The starting design is an antibody Fv modelled against strands and neighbouring loops of a bacterial UBP-type domain-containing protein.

Target: MDLDGACTHINALGAVTRPKKLECEDCIKIGADWVHLRTCQTCGGTRCCDSSPNRHASRHAKSSGHPVVSSAEPGERWLYCYPDDNAAEY

Starting design: VH: QVQLQESGPGLVKPSQTLSLTCSFSGFSFRASLAVVGWIRQPSGKGLEWLAHIDWSDKPEYNPSLKSRLTISKDTSKNQVSLKITSVTAADTAVYFCAHSRTFDDSVNYWGQGTLVTVSS VL: DIQMTQSTSSLSASVGDRVTITCRASQSISNRLNWYQQKPGKAVKLLIYYASNLRSGVPSRFSGSGSGTDYTLTISSLQQEDFATYFCQQHYSYPPTFGQGTKLEIK

Structure prediction before any mutation:
Amino acid sequence: MDLDGACTHINALGAVTRPKKLECEDCIKIGADWVHLRTCQTCGGTRCCDSSPNRHASRHAKSSGHPVVSSAEPGERWLYCYPDDNAAEY
Amino acid sequence: QVQLQESGPGLVKPSQTLSLTCSFSGFSFRASLAVVGWIRQPSGKGLEWLAHIDWSDKPEYNPSLKSRLTISKDTSKNQVSLKITSVTAADTAVYFCAHSRTFDDSVNYWGQGTLVTVSS
Amino acid sequence: DIQMTQSTSSLSASVGDRVTITCRASQSISNRLNWYQQKPGKAVKLLIYYASNLRSGVPSRFSGSGSGTDYTLTISSLQQEDFATYFCQQHYSYPPTFGQGTKLEIK
């Protein structure tokens, strides 16, 4: 992609991966709730945001090294790179 | 490291325009989808949100003050400015700028504030 | 505008005490509530976001709870450095509004 102001991790994406389901896959395993959802642009998993009790998306990024998520919220079209603390609209 | 610092005139006469500048580092508007806003605190009183401006250059204003406020940004200088027209003694306060991000409530950083006194 | 009310403006306590500070919104705010610490001459610090999430680097003795219109900040064992003014802020609707603050004085 060639997004204005985006870091190399974000611009290395060819297309944005959309969520398979609108749920946090890790919260489901433990019966927990979430606030908002993020979809990993490396593995396609959807996980809860940092306003959620468990913060699964950022924990996954740290443990896996997968750098970029998209918002999985309806009507939101933005990407975020955890290592670069960088975001872009698409 | 995110840092913000307010600068202002210190003293302004009634009926004049108050101009404030927030200089920041450690983020950029587009790259962080950033929001920068202004909050004030009159002596011994509570905090009042004034305005903010986002990465898309969209301003939001406190409705009670909207007719007197203008917020703008200069991304090349990493600055956000606030103007308040027709000031009175009621505008005497410590003025803070703050950085936030709409999709991540944990992003919240304030400057130390700058005192502005409106006096004849 | 959503009015935020902190019923206690000043509170005195001793080191080691458990302290609670309350905040009430004039309508439900769906946990869009932050707690801040303000000390003279220093930048305001975010302690708690989304009603109950402890910000990274904030001591674990701080916690937040509540929902709907009623929210609470708790300091489980008060320390000397906790002398400050604490205020809540809603960001559910514009304009964001703040409680008037609770000044915590250590005996």
């Amino acid at each position: 992609m060639d997004l204005d102001g985006a870091c190399t991790h974000i611009n290395a994406l060819g297309a944005v991966t959309r969520p398979k389901k609108l749920e946090c896959e890790d919260c489901i395993k433990i019966g927990a709730d979430w606030v908002h959802l993020r979809t990993c642009q490396t593995c396609g998993g959807t996980r809860c945001c940092d306003s959620s009790p468990n913060r699964h998306a950022s924990r996954h990024a740290k443990s896996s090294g997968h750098p970029v998520v998209s918002s999985a919220e309806p009507g939101e079209r933005w990407l975020y790179c955890y290592p670069d603390d960088n975001a872009a609209e698409y | 490291q995110v840092q913000l610092q307010e600068s202002g005139p210190g003293l302004v006469k009634p009926s004049q325009t108050l101009s404030l500048t927030c200089s920041f580092s450690g983020f950029s508007f587009r790259a962080s989808l950033a929001v920068v806003g202004w909050i004030r605190q009159p002596s011994g009183k509570g905090l009042e949100w004034l305005a903010h401006i986002d990465w898309s250059d969209k301003p939001e204003y406190n409705p009670s003050l909207k007719s007197r406020l203008t917020i703008s940004k200069d991304t090349s200088k990493n600055q956000v400015s606030l103007k308040i027209t027709s000031v009175t003694a009621a505008d005497t306060a410590v003025y803070f700028c703050a950085h936030s991000r709409t999709f991540d409530d944990s992003v919240n950083y304030w400057g130390q504030g700058t005192l502005v006194t409106v006096s004849s | 505008d959503i009015q935020m009310t902190q019923s206690t403006s000043s509170l005195s306590a001793s080191v080691g005490d458990r302290v609670t500070i309350t905040c009430r919104a004039s309508q439900s705010i769906s946990n869009r509530l932050n707690w801040y610490q303000q000390k003279p001459g220093k930048a305001v610090k975010l302690l708690i976001y989304y009603a109950s999430n402890l910000r990274s680097g904030v001591p674990s003795r701080f916690s937040g709870s509540g929902s709907g219109t009623d929210y609470t900040l708790t300091i489980s064992s008060l320390q000397q450095e906790d002398f400050a003014t604490y205020f809540c802020q809603q960001h559910y609707s514009y304009p964001p509004t703040f409680g008037q603050g609770t000044k915590l004085e250590i005996k």

Numbering is sequential along each chain, and residues without VH or VL belong to the target. All structures and binding outcomes are computed, with no experiments behind them.

In CDR-H1, VH R30 forms a salt bridge with E89, the VH A31 backbone hydrogen-bonds to N86 and A87, and VH L33 rests against W78, A87 and E89. VH W55 in CDR-H2 also meets E89. In CDR-H3, VH R101 pairs with D85, and VH F103 lies against W78, Y80 and A87. VL Y49, VL Y50 and VL N53 cover the loops around V35 and S51.

## Mutant 1

With VL N53T, is binding tightened or loosened?

Prediction: Loosened, by the look of it. The CDR-L2 asparagine hydrogen-bonds to the S51 backbone. Threonine may be too short to do so, though the mutant cannot be placed reliably.

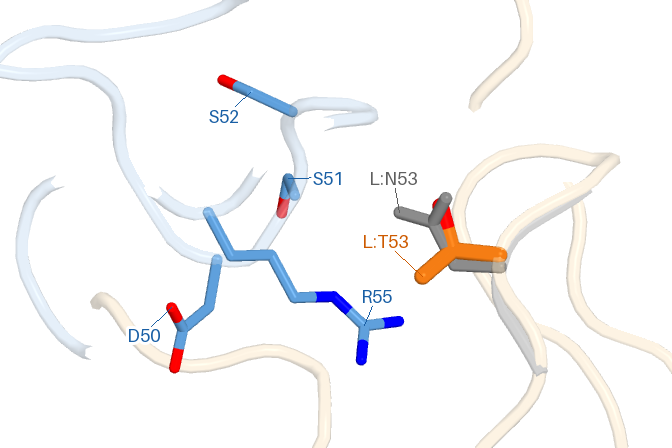
VL N53T overlaid on the earlier pose, with the old side chain gray, the new one orange, and target D50, S51, S52 and R55 blue. In every panel, a dashed line is a polar contact in that particular model; the description keeps to bonds found in a majority of the models.

## Mutant 2

What is the net effect on binding of VH R30Y/D105E with VL Y50V?

Prediction: A large net loss. The mutations remove the charge paired with E89, lengthen an acid grazing S51, and take a ring away from V35 and S51. No dependable pose emerges, and any of them could be responsible.

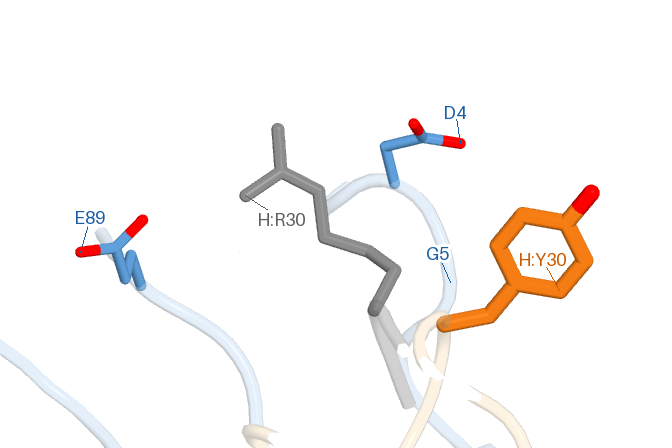
VH R30Y overlaid on the earlier pose, with target D4, G5 and E89.

## Mutant 3

What does VH S32N/S100G/F103Y do to affinity?

Prediction: Lowers it. Beforehand, VH S32 brushes A87, VH S100 has no lasting contact, and VH F103 adds a backbone hydrogen bond with R38 to its ring packing. Glycine might loosen CDR-H3, but the mutant's placement is uncertain.

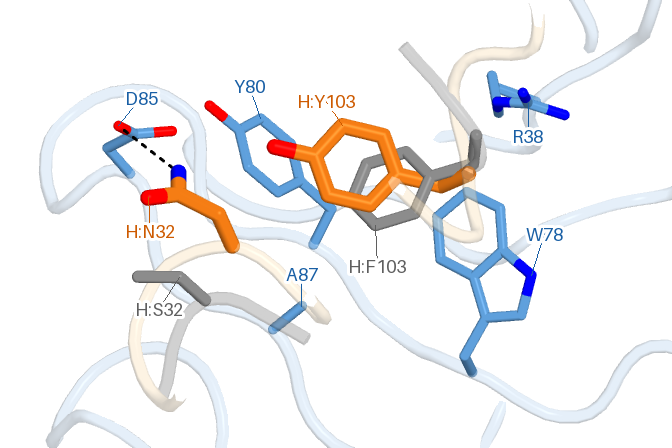
VH S32N/F103Y with target R38, W78, Y80, D85 and A87.

## Mutant 4

Does VH F103Y alone strengthen the binder's hold?

Prediction: No, binding gets weaker. In this background, the added hydroxyl may be awkward to accommodate beside W78, Y80 and A87, although there is no trustworthy pose to confirm it.

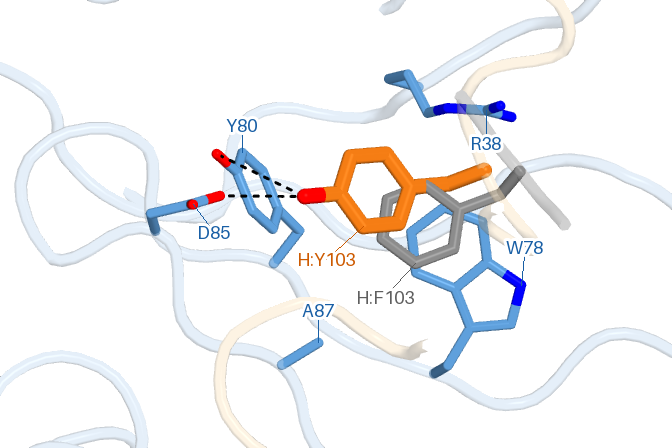
VH F103Y with target R38, W78, Y80, D85 and A87.

## Mutant 5

Would VH R30K/T102I hurt how the binder sticks?

Prediction: No, it should help a great deal. VH K30 pairs with D4, whereas arginine paired with E89. VH I102 just reaches W78, where threonine had no stable contact. VH L33 also trades E89 for A88, and VH D105 gains a hydrogen bond to S51. Neither mutation can be credited alone, and both carry forward.

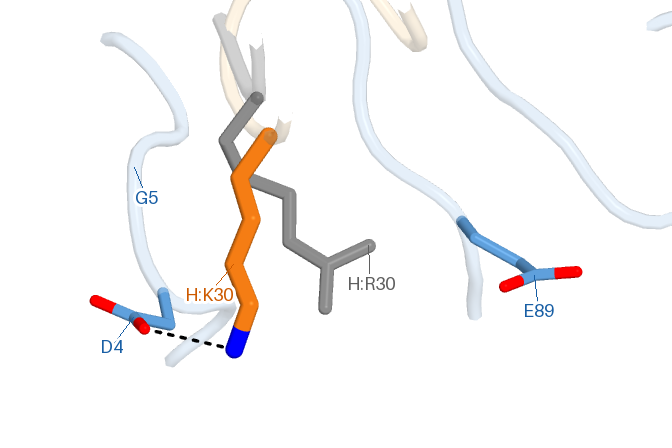
VH R30K with target D4, G5 and E89.

## Mutant 6

With VH W55H/D105Y, is binding tightened or loosened?

Prediction: Greatly loosened, it appears. The tryptophan lies against E89 and hydrogen-bonds to it, while the aspartate bonds to S51. A smaller ring and a bulky replacement for the acid could disturb both sites, but the new geometry is unresolved.

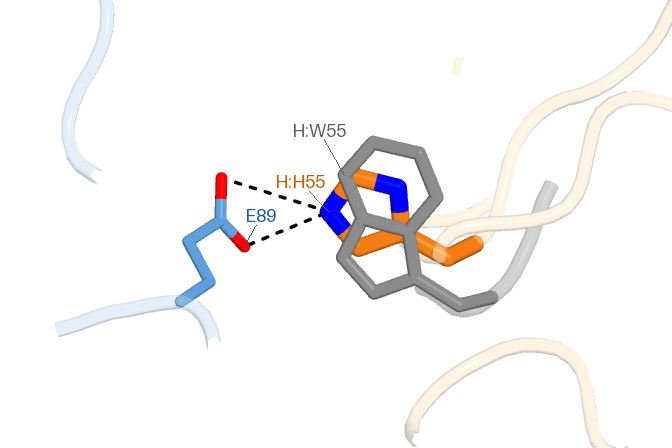
VH W55H with target E89.

## Mutant 7

What is the net effect of adding VH S32N/F103Y/S106E to the best design so far?

Prediction: A net gain in binding. Neither serine had a lasting contact. Now VH N32 hydrogen-bonds to the D85 backbone and VH E106 grazes R55. VH Y103 keeps the ring's packing, and VH I102 settles against W78.

All three carry forward. Two also appeared in mutant 3, so their value seems to depend on the background or the accompanying mutation.

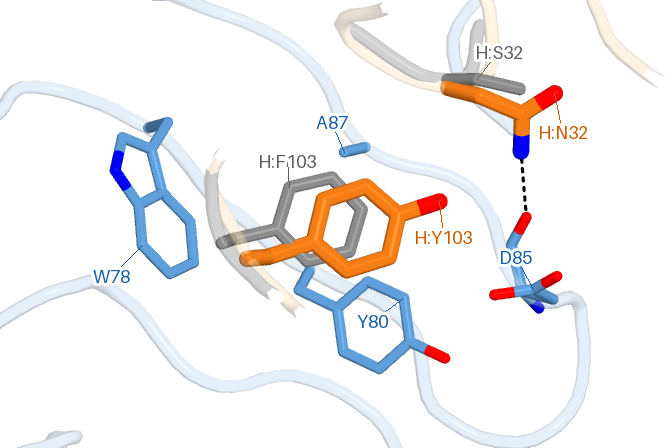
VH S32N/F103Y with target W78, Y80, D85 and A87.

## Mutant 8

What does VH N32G/I102L do to affinity?

Prediction: Lowers it sharply. Glycine gives up the hydrogen bond to the D85 backbone, while leucine still lies against W78. The missing bond is a plausible cause, but a retained contact does not clear leucine.

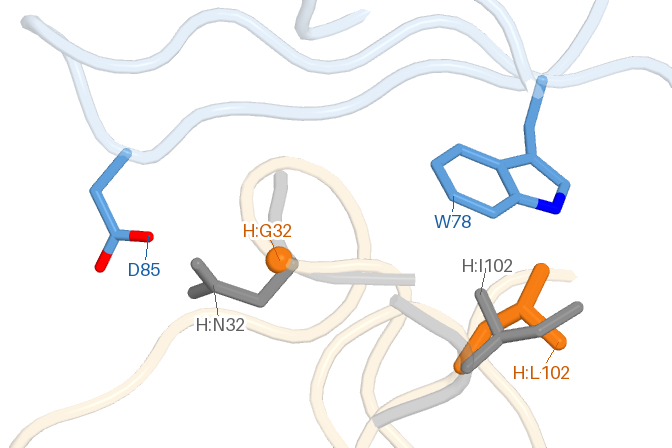
VH N32G/I102L with target W78 and D85.

## Mutant 9

Does VH A31H/L33Y strengthen the hold on the target?

Prediction: No, binding gets much weaker. VH A31 bonds through its backbone to the strand at N86 and A87, and VH L33 fits against W78, A87 and A88. Larger rings may crowd this close approach, though no reliable pose shows it.

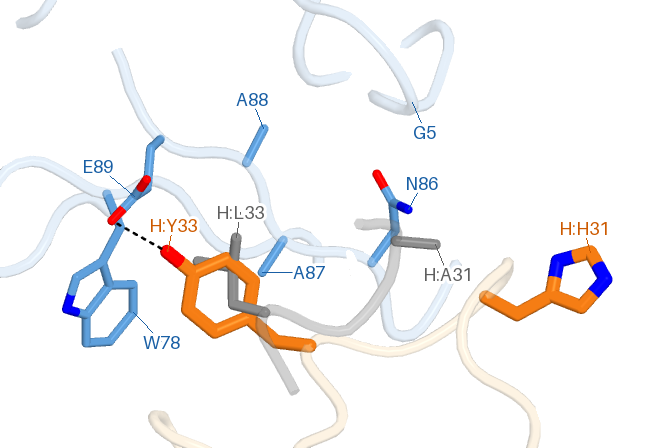
VH A31H/L33Y with target W78, N86, A87 and A88.

## Mutant 10

Would VH W55Y hurt binding?

Prediction: Yes, it is expected to hurt. Like tryptophan, tyrosine both rests on E89 and hydrogen-bonds to it, so the contacts do not explain the loss.

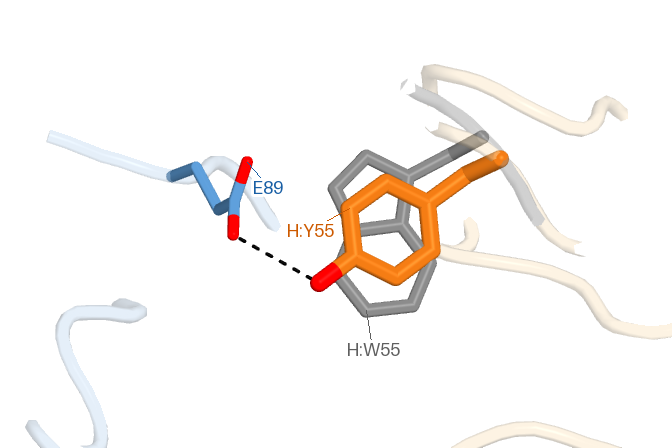
VH W55Y with target E89.

## Mutant 11

With VH I102L alone, is binding tightened or loosened?

Prediction: Loosened considerably. Leucine loses steady contact with W78, and VH K30 stops packing against D4. Isoleucine's branching near the backbone may shape the loop more suitably. That would also fit mutant 8, which fares poorly even with leucine touching W78.

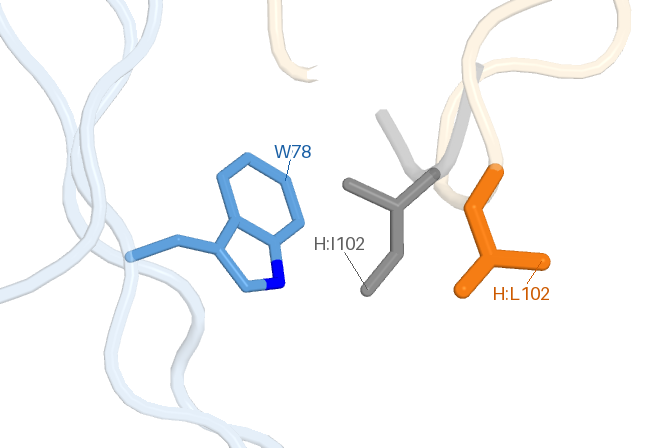
VH I102L with target W78.

## Mutant 12

What is the net effect on binding of VH N32K/I102F?

Prediction: A large net loss. A long cation replaces the amide bonded to the D85 backbone, and a bulky ring replaces the isoleucine on W78. Either might fit poorly, but the complex is too uncertain to tell.

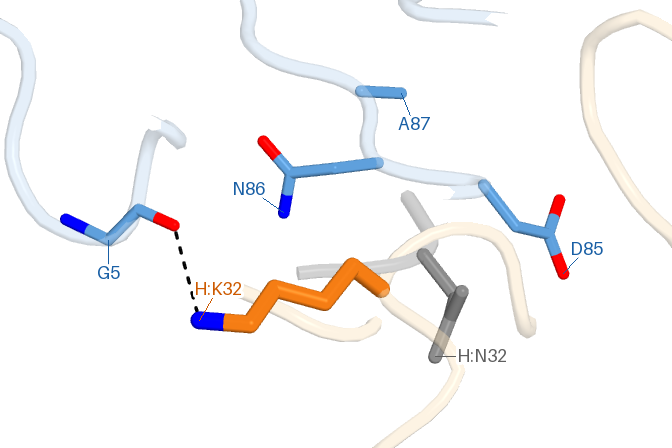
VH N32K with target G5, D85, N86 and A87.

## Mutant 13

What does VH R101H do to affinity?

Prediction: Lowers it greatly. Arginine forms a salt bridge with D85. Histidine, shorter and mostly uncharged, probably cannot sustain that pairing, and the mutant finds no convincing pose.

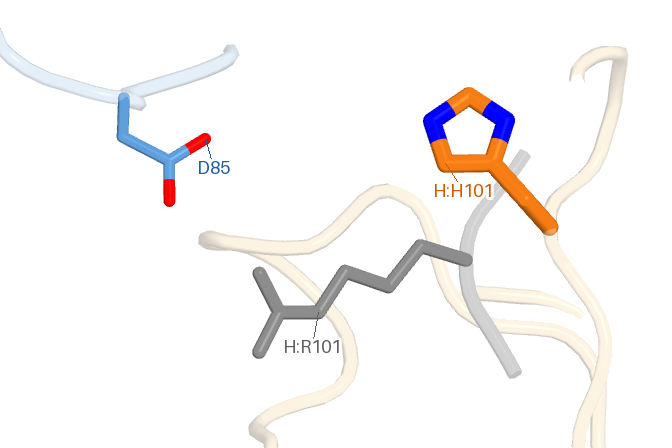
VH R101H with target D85.

## Mutant 14

Does VH A31L with VL Y50F strengthen binding?

Prediction: No, it gets far weaker. The binder shifts, losing the VH A31 backbone bonds, the VH K30 contacts with D4 and the VH N32 bond to D85. VH D105 now reaches H36, and VH E106 meets S51. Since VL F50 stays against V35, leucine's bulk is the likelier cause, though it is not tested alone.

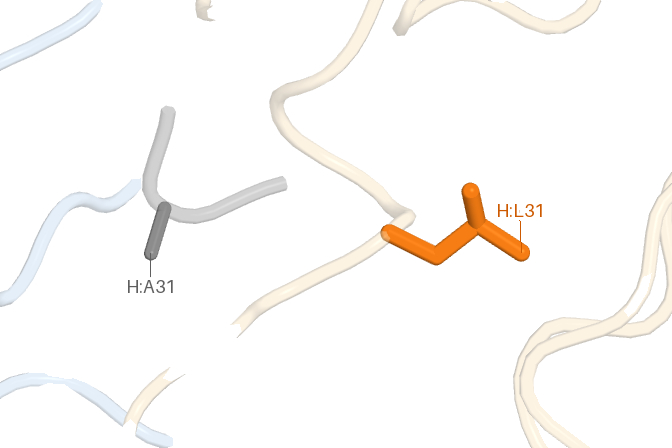
VH A31L, with the earlier binder overlaid on the new pose and no target residue near enough to draw.

## Mutant 15

Would VH A31N/L33F/I102M hurt how the binder sticks?

Prediction: Yes, badly. Two residues along the N86 to A88 strand grow, and flexible methionine replaces the isoleucine against W78. Crowding would fit the other VH A31 and VH L33 mutants, but the new contacts cannot be established.

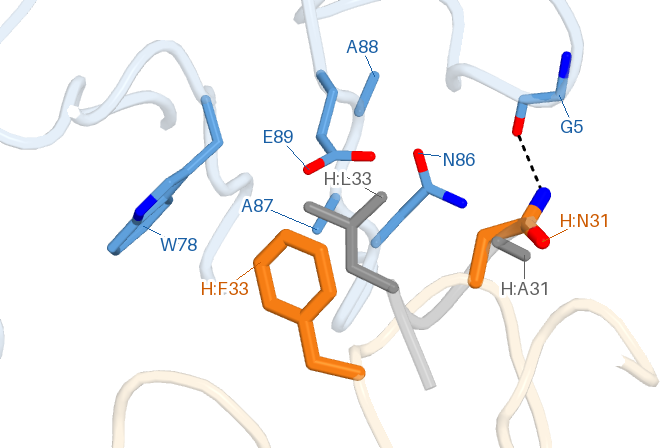
VH A31N/L33F with target W78, N86, A87 and A88.

## Mutant 16

With VH V107R, is binding tightened or loosened?

Prediction: Tightened, by the look of it. This CDR-H3 valine has no lasting target contact, whereas arginine forms a salt bridge with D85 alongside VH R101. Its reach and positive charge likely explain the gain, and it carries forward.

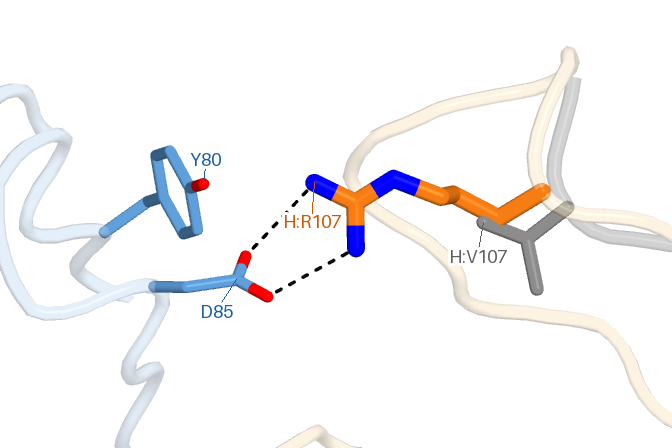
VH V107R with target Y80 and D85.

## Mutant 17

What is the net effect of adding VH N32K/Y103H to the best design so far?

Prediction: A large net loss in binding. Lysine keeps the bond to the D85 backbone and adds a salt bridge, but VH R107 loses its own, suggesting competition for that acid. Histidine retains the ring packing without tyrosine's hydrogen bond to D85, and VH K30 no longer packs against D4. The two mutations' effects cannot be separated.

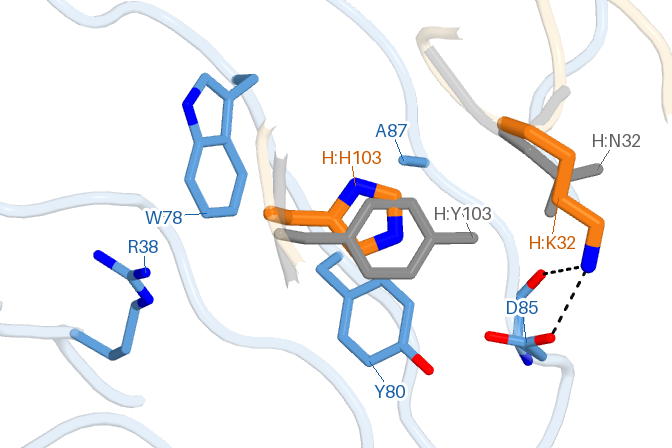
VH N32K/Y103H with target R38, W78, Y80, D85 and A87.

## What the target wants

The best design overall is mutant 16, which carries VH R30K/S32N/T102I/F103Y/S106E/V107R and is predicted to bind far better than the start.

Final design: VH: QVQLQESGPGLVKPSQTLSLTCSFSGFSFKANLAVVGWIRQPSGKGLEWLAHIDWSDKPEYNPSLKSRLTISKDTSKNQVSLKITSVTAADTAVYFCAHSRIYDDERNYWGQGTLVTVSS VL: DIQMTQSTSSLSASVGDRVTITCRASQSISNRLNWYQQKPGKAVKLLIYYASNLRSGVPSRFSGSGSGTDYTLTISSLQQEDFATYFCQQHYSYPPTFGQGTKLEIK

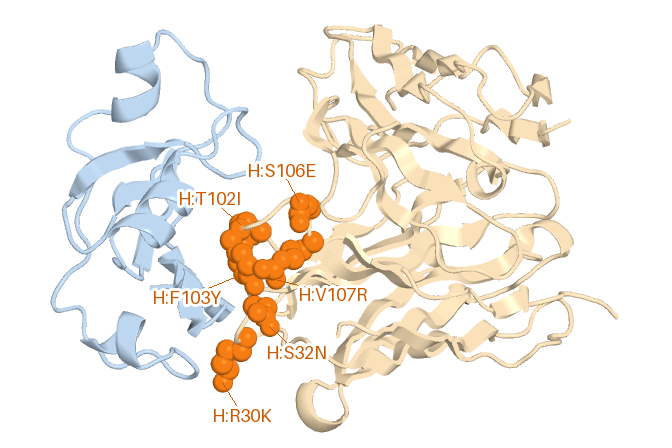
The final complex, with the target pale blue, the binder pale orange and side chains that differ from the start as orange spheres.

Around D85, the predictions favor arginines at VH 101 and VH 107, with neutral hydrogen-bonding partners at VH 32 and VH 103. Around W78, they favor aliphatic VH L33 and VH I102 beside the VH 103 ring, where tyrosine is part of a gain only in combination.

They also favor a small VH A31 against the target strand, lysine at VH 30 near D4, and tryptophan at VH 55 on E89. At the loops, polar VH D105 and VL N53 bond to S51, while aromatic VL Y49 and VL Y50 meet R55 and V35.

Single mutations argue against VH R101H, VH I102L, VH W55Y and VL N53T. Combined ones warn, less specifically, against bulk at VH 31 or VH 33 and lysine at VH 32. Even a similar side chain can cost predicted affinity here.